Changing a minibinder against a WbuC family protein

The target is a WbuC family cupin fold metalloprotein from Pyxidicoccus.

Target sequence: MNDPTPLPHELLRRLSAEAAASKRLRTTHCLHAPTDRVQRMLLALQPGTYVRPHRHPRPPGRDGFELLSVVQGALGVMTFEEDGRIQSLHHLRAGGEHWGIELPARTFHSIVVLEPDTVVLEVKEGPYEPQGEKEFLAGFPEEGAPEAPRIVAGWLTHFSPGAARSPPRCPRQR

Starting binder: RVFRVEAEKITDRFTGVTVYVRPPGASEEDAEETVIIAPMGSEEAILAWVRRRLRQLIETSDEEEAEILRGAAEALQ

In silico complex, binder last:
Amino acid sequence: MNDPTPLPHELLRRLSAEAAASKRLRTTHCLHAPTDRVQRMLLALQPGTYVRPHRHPRPPGRDGFELLSVVQGALGVMTFEEDGRIQSLHHLRAGGEHWGIELPARTFHSIVVLEPDTVVLEVKEGPYEPQGEKEFLAGFPEEGAPEAPRIVAGWLTHFSPGAARSPPRCPRQR
Amino acid sequence: RVFRVEAEKITDRFTGVTVYVRPPGASEEDAEETVIIAPMGSEEAILAWVRRRLRQLIETSDEEEAEILRGAAEALQ
């Protein structure tokens, strides 16, 4: 039987510092065990972080959701069509009008960090399965590739001050 | 072997600092670039961010890439 475990603000400061010291500019703090049916984690993120656009495959009959809640800072979330075009843009900020987002199953997405020391609570369906945990979107470089920073820079321009723009949508055919 | 450093505003909150590095024997047209995204701030704060980031990348890169990055860091001294 586990006692309640409060999550102190000092944890957020520590994780943000760890992310700043990381080559990847991010760190993950898992609140779950790998076998848990609900994954819960804190993602600490710093400007310049590159996450390759991806989605999470799940067997048929699973919900496959992913919930992102901004605990501090600000985050841009992009969803993508399979051909790599941005489908939608979402500006999230702790304490703002939009502070979280739930992504439907099998939605290609990525993020861009809009403020230093951003921390996001991520909740998604488990259990963790290392094979096939992520399906990457074609046409984007691997993490660490020299061209990745320019992609991040391009994503940042979609979240300029005063502009929360949605990309054009394809007409629904049926 | 760094021959150019450029800063370009990305947004009101971020700047991109590009360091152009020419490998030995390469022409300037074949220069490699390293891009660091930094929060907007004073010139001194931006340079401090970029230098720290370059050191982190040097420490975690293979020797060929680290040599290029050391050239970039030296150019910012």

All structures and binding outcomes here are computed, not measured.

1. This mutant changes binder threonine 11 to alanine and phenylalanine 14 to tyrosine. These strand residues both touch target Leu156, and Phe14 also meets target Pro47 and Leu114. Does binding get worse or better? Prediction: much worse. Ala11 trades Leu156 for target Ser160, while Tyr14 keeps its packing and adds backbone hydrogen bonds. Those bonds may not repay the burial of a hydroxyl, but either change could be responsible.

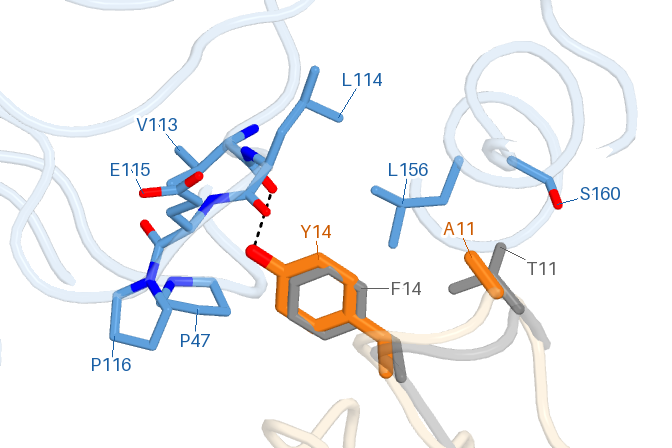
Threonine 11 to alanine and phenylalanine 14 to tyrosine near target Pro47, Leu114 and Leu156, with old side chains gray, new ones orange and target residues blue. Dashes in these pictures mark polar contacts in a single prediction; the description keeps to bonds found in a majority of the models.

2. Binder phenylalanine 14 goes to histidine, and valine 35 to isoleucine. Phe14 sits in its nonpolar patch, while Val35, on the third strand, rests against target Pro149 and Arg150. Is binding diminished? Prediction: yes, diminished. Ile35 keeps both partners. His14 hydrogen-bonds to the backbone of target Leu114 but loses Pro47, so the more polar ring is the likelier cause.

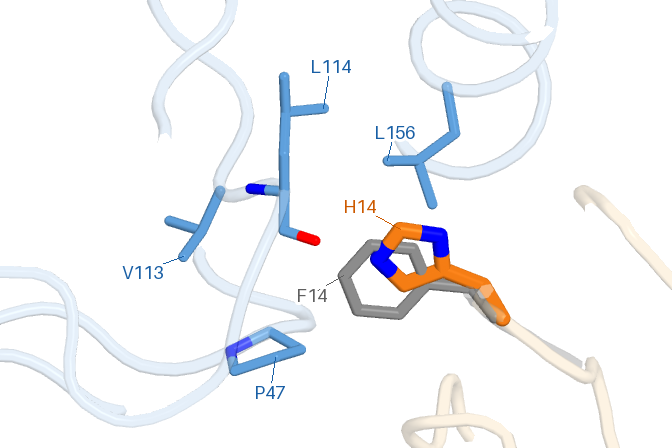
Phenylalanine 14 to histidine near target Pro47, Leu114 and Leu156, with the old binder laid onto the new pose.

3. Binder valine 35 becomes alanine, and arginine 53 becomes lysine. Val35 touches target Pro149 and Arg150; helical Arg53 hydrogen-bonds to the target's Lys23 backbone and lies against Leu25. Is this mutant worse at binding than the best design so far? Prediction: yes, far worse. The binder shifts, Ala35 loses Arg150, and Lys53 loses Leu25. Binder Glu33 also loses its salt bridge to Arg150. Thinner packing at either site could explain the drop.

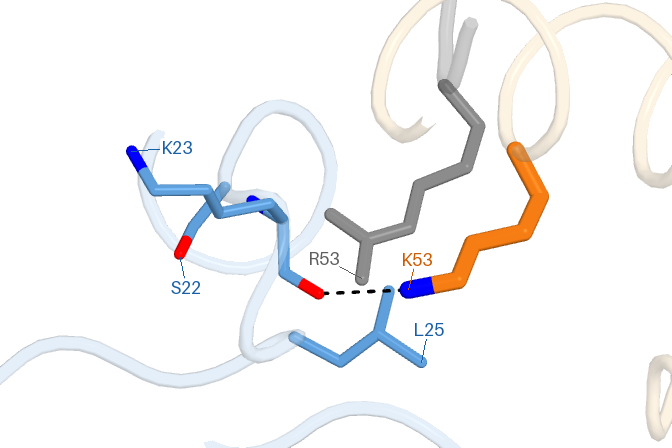
Arginine 53 to lysine near target Ser22, Lys23 and Leu25.

4. On the binder's first strand, Ile10 nestles against target Ala153 and Leu156. Is isoleucine 10 to serine likely to make the binder stickier? Prediction: no, likely much less sticky. The model finds no reliable way to seat this mutant. Small, polar serine probably cannot replace isoleucine's cover of this nonpolar helix face.

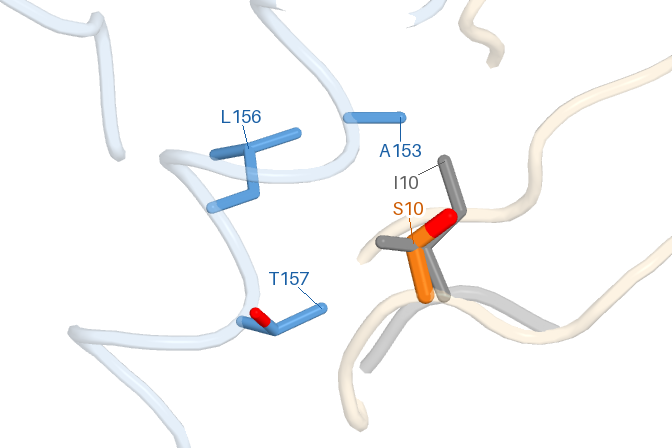
Isoleucine 10 to serine near target Ala153, Leu156 and Thr157, with the mutant laid onto the earlier pose.

5. Binder Arg13, in a loop, forms a salt bridge with target Glu115 but also lies near the like charge of target Arg93. Does arginine 13 to glutamate make binding worse or better? Prediction: most likely neither. Glu13 makes no lasting contact. The lost attraction and the relieved repulsion may roughly cancel.

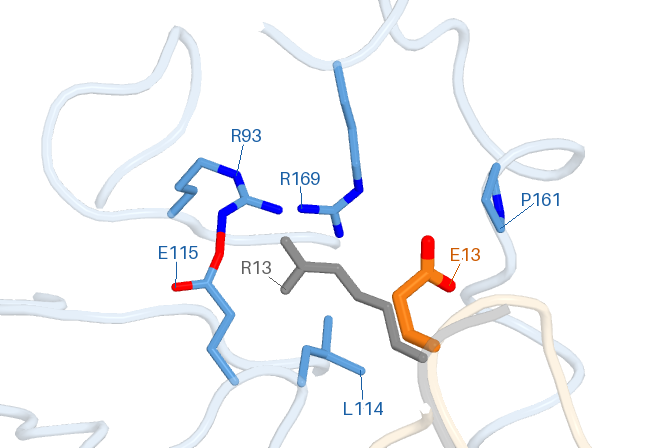
Arginine 13 to glutamate near target Arg93 and Glu115.

6. Binder aspartate 12 goes to proline, and proline 23 to glutamate. Both lie in loops without a steady hold on the target. Is binding diminished? Prediction: no, it is enhanced. Pro12 only grazes target Ser160 and Glu23 has no steady partner, so contacts explain little. Proline may stiffen the loop between binder Thr11 and Phe14, though either change could matter. Both are carried forward.

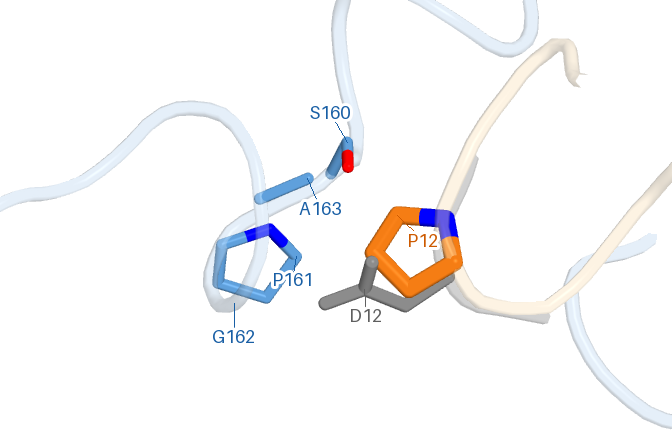
Aspartate 12 to proline near target Ser160 and Pro161.

7. Binder proline 12 becomes arginine, and isoleucine 37 becomes valine. Pro12 brushes target Ser160, while Ile37, on the third strand, presses against target Pro149, Val152, Ala153 and Leu156. Is this mutant worse at binding than the best design so far? Prediction: yes, far worse. Arg12 finds no steady partner, and Val37 only skims target Gly48, Pro149 and Leu156. Valine probably underfills the site, although losing the proline may contribute.

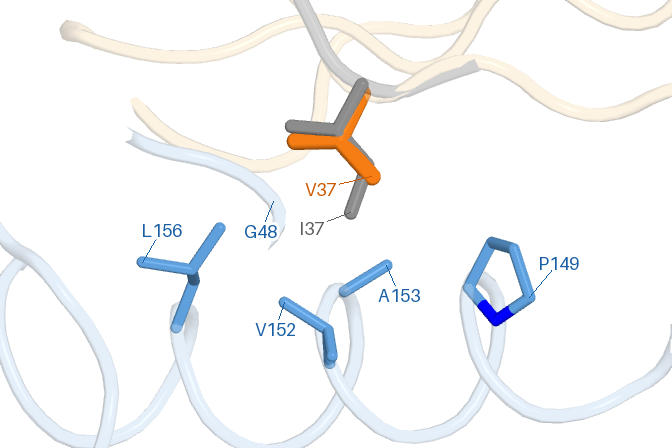
Isoleucine 37 to valine near target Pro149, Val152, Ala153 and Leu156.

8. Binder Glu8, on the first strand, and Glu43, in the first helix, have no regular target partners. Are glutamate 8 to glycine and glutamate 43 to arginine likely to make the binder stickier? Prediction: no, likely about unchanged. Neither replacement engages the target, which may be why the shift in charge matters little.

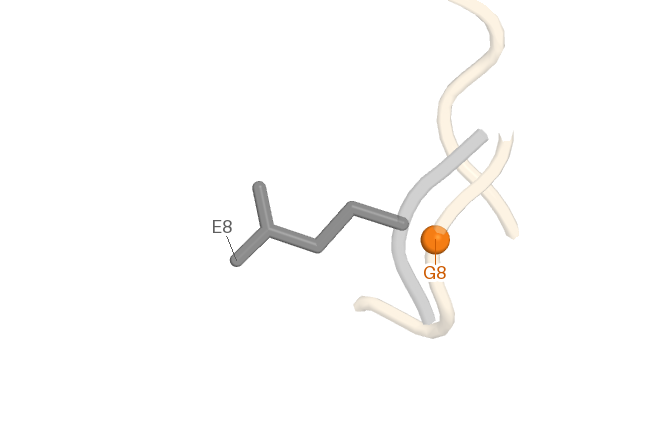
Glutamate 8 to glycine, with no target residue close enough to draw.

9. Binder phenylalanine 14 goes to leucine, and arginine 53 to lysine. Phe14 contacts target Pro47, Leu114 and Leu156; Arg53 hydrogen-bonds to the backbone of target Ser22 and Lys23 and touches Leu25. Does binding get worse or better? Prediction: most likely neither. Leu14 keeps all three partners, suggesting that nonpolar bulk matters more than a ring. Lys53 retains Ser22 and Leu25, and its tolerance here points toward Ala35 as the problem in mutant 3. Neither change is kept.

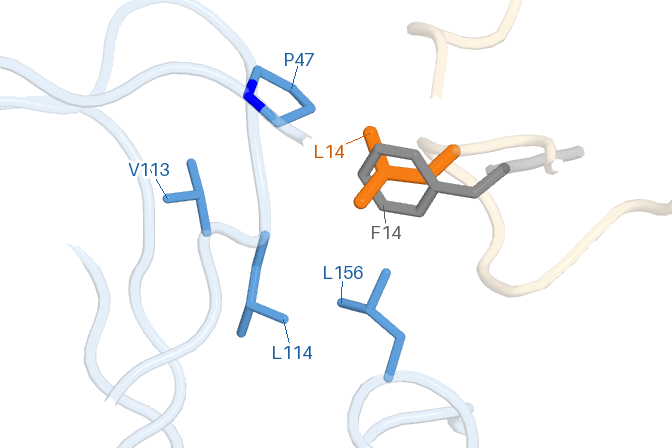
Phenylalanine 14 to leucine near target Pro47, Leu114 and Leu156.

10. Binder phenylalanine 14 becomes tyrosine, and tyrosine 20 becomes arginine. On the second strand, Phe14 fills its usual patch and Tyr20 just reaches target Arg150. Is binding diminished? Prediction: yes, greatly. The binder moves, Tyr14 holds only target Pro47, and Arg20 has no steady contact. Both Tyr14 mutants fare badly, hinting that the hydroxyl is unwelcome, but Arg20 might also be repelled by Arg150.

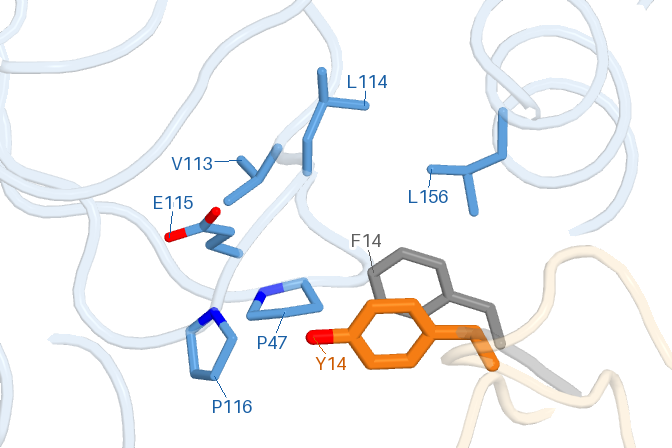
Phenylalanine 14 to tyrosine near target Pro47, Leu114 and Leu156.

11. Binder threonine 15 goes to isoleucine, and valine 17 to phenylalanine. Neither second-strand residue consistently touches the target. Is this mutant worse at binding than the best design so far? Prediction: no, it is better. The replacements make no steady contact either, but binder Thr18 now hydrogen-bonds to target Arg150, and binder Glu32 takes over Glu33's salt bridge to it. The larger nonpolar side chains may act indirectly by settling the binder's sheet. Both are carried forward.

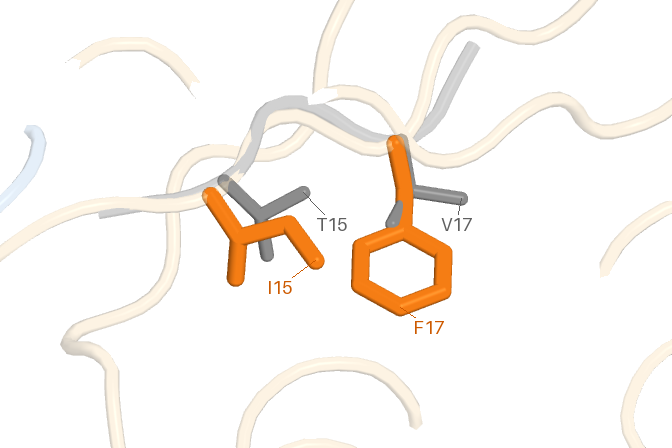
Threonine 15 to isoleucine and valine 17 to phenylalanine, with no target residue close enough to draw.

12. Binder Ile37 now rests on target Val152, Ala153 and Leu156. Is isoleucine 37 to methionine likely to make the binder stickier? Prediction: no, likely much less sticky. Met37 touches the same residues, yet the binder shifts position. Being nonpolar appears insufficient here: the site probably prefers isoleucine's branched shape to a longer, flexible chain.

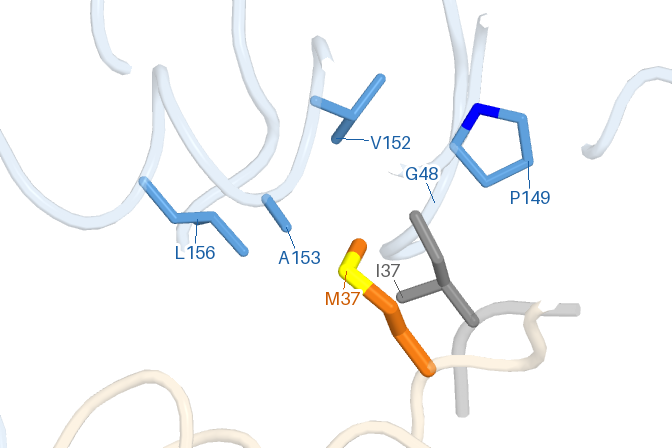
Isoleucine 37 to methionine near target Val152, Ala153 and Leu156.

13. On the binder's third strand, glutamate 32 becomes aspartate and isoleucine 37 becomes serine. Glu32 pairs with target Arg150, and Ile37 covers target Val152, Ala153 and Leu156. Does binding get worse or better? Prediction: much worse. Asp32 loses the salt bridge, which binder Glu33 resumes, and Ser37 makes only glancing contact with Ala153 and Leu156. Lost packing is the likelier cause, given the other results at 37.

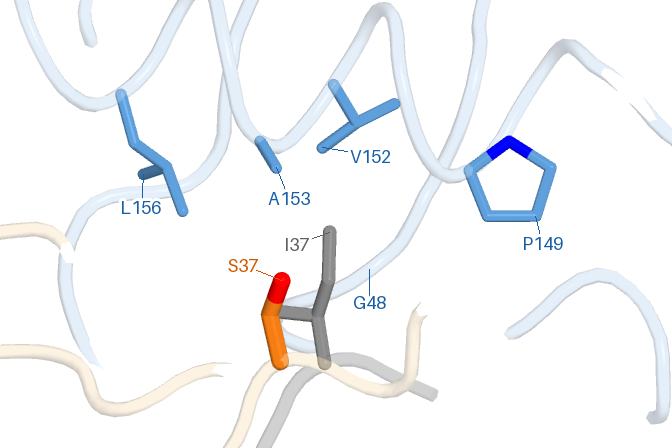
Isoleucine 37 to serine near target Val152, Ala153 and Leu156.

14. Binder glutamate 32 goes to phenylalanine, and glutamate 33 to leucine. Glu32 holds the salt bridge to target Arg150, while Glu33 grazes target Pro146. Is binding diminished? Prediction: no, it is about the same. Phe32 lies against target Glu147 and Arg150, and Leu33 still only brushes Pro146. Aromatic packing may substitute for the charge pair. Neither change is kept.

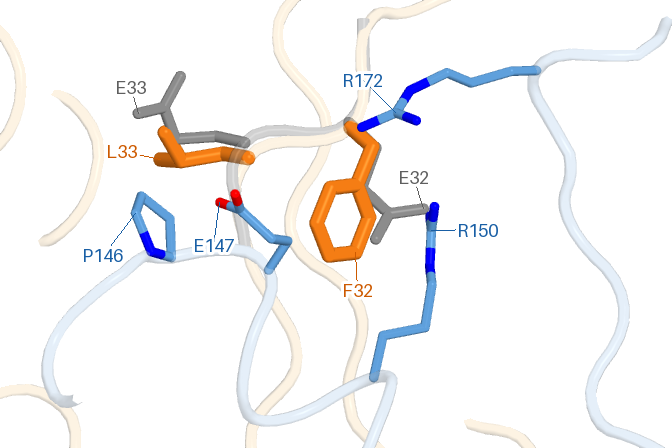
Glutamate 32 to phenylalanine and glutamate 33 to leucine near target Pro146, Glu147 and Arg150.

15. Binder glutamate 32, paired with target Arg150, goes to threonine on its own. Is this mutant worse at binding than the best design so far? Prediction: yes, worse. Thr32 has no steady contact, perhaps lacking the reach of glutamate or phenylalanine. Binder Glu33 picks up the salt bridge, however, so the contacts do not fully explain the drop.

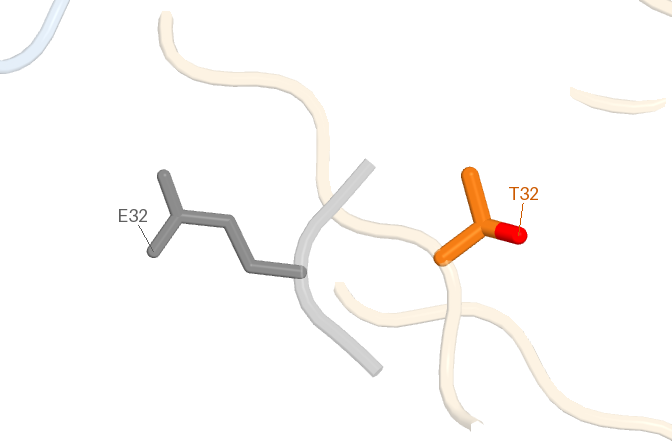
Glutamate 32 to threonine, with the old binder laid onto the new pose and no target residue close enough to draw.

16. Binder Thr60, in the loop after the first helix, leans on target Lys23. Is threonine 60 to leucine likely to make the binder stickier? Prediction: yes, likely stickier. Leu60 itself keeps no steady contact. Elsewhere, binder Thr11 gains target Thr157 and binder Val35 regains target Pro149, while target Arg150 swaps binder Thr18 and Glu32 for Glu33. The benefit may be indirect, and the change is kept.

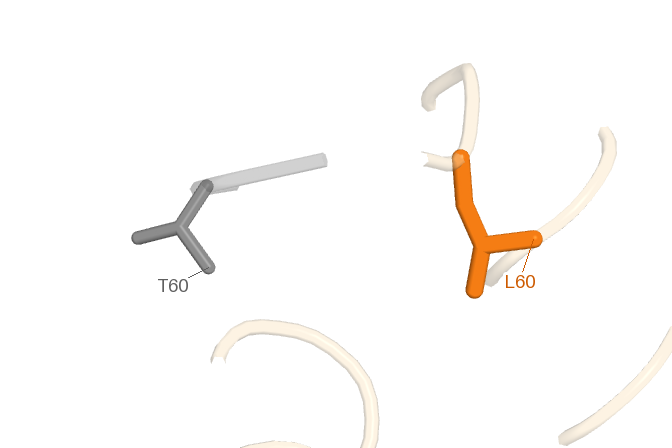
Threonine 60 to leucine, with the old binder laid onto the new pose and no target residue close enough to draw.

Mutant 16 is the best design overall, with a confidently modelled interface and far better predicted binding than the start. It carries Pro12, Glu23, Ile15, Phe17 and Leu60, none of which has a firm target contact.

Final binder: RVFRVEAEKITPRFIGFTVYVREPGASEEDAEETVIIAPMGSEEAILAWVRRRLRQLIELSDEEEAEILRGAAEALQ

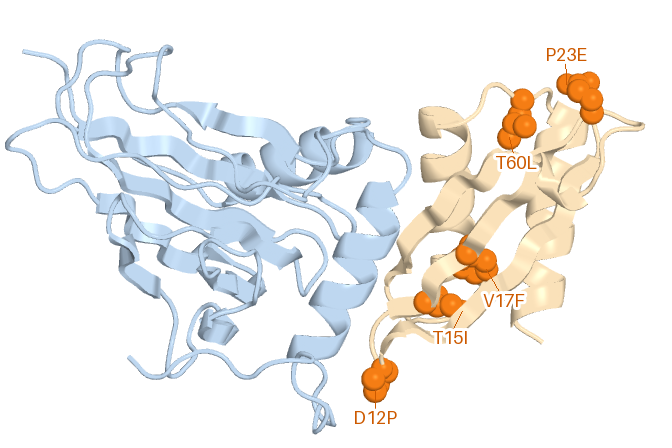
The final complex, with the target pale blue, the binder pale orange and side chains that differ from the start as orange spheres.

The predictions favor nonpolar cover of the target helix from Pro149 to Leu156, with isoleucine at binder positions 10 and 37 and valine at 35. Binder position 14 suits phenylalanine or leucine against target Pro47, Leu114 and Leu156. Target Arg150 accepts a glutamate from binder position 32 or 33, or an aromatic ring at 32. The binder's helix supplies Trp49 against target Pro47, and Arg52, Arg53 and Gln56 for backbone hydrogen bonds around target Ala20 to Lys23; of these, only 53 is varied, and lysine seems tolerable.

The predictions argue against serine at binder position 10, methionine at 37 and threonine at 32. Less certainly, because the changes come in pairs, they disfavor smaller side chains at 35 or 37 and polar rings at 14. They favor preserving this well-fitted core while tuning the positions around it.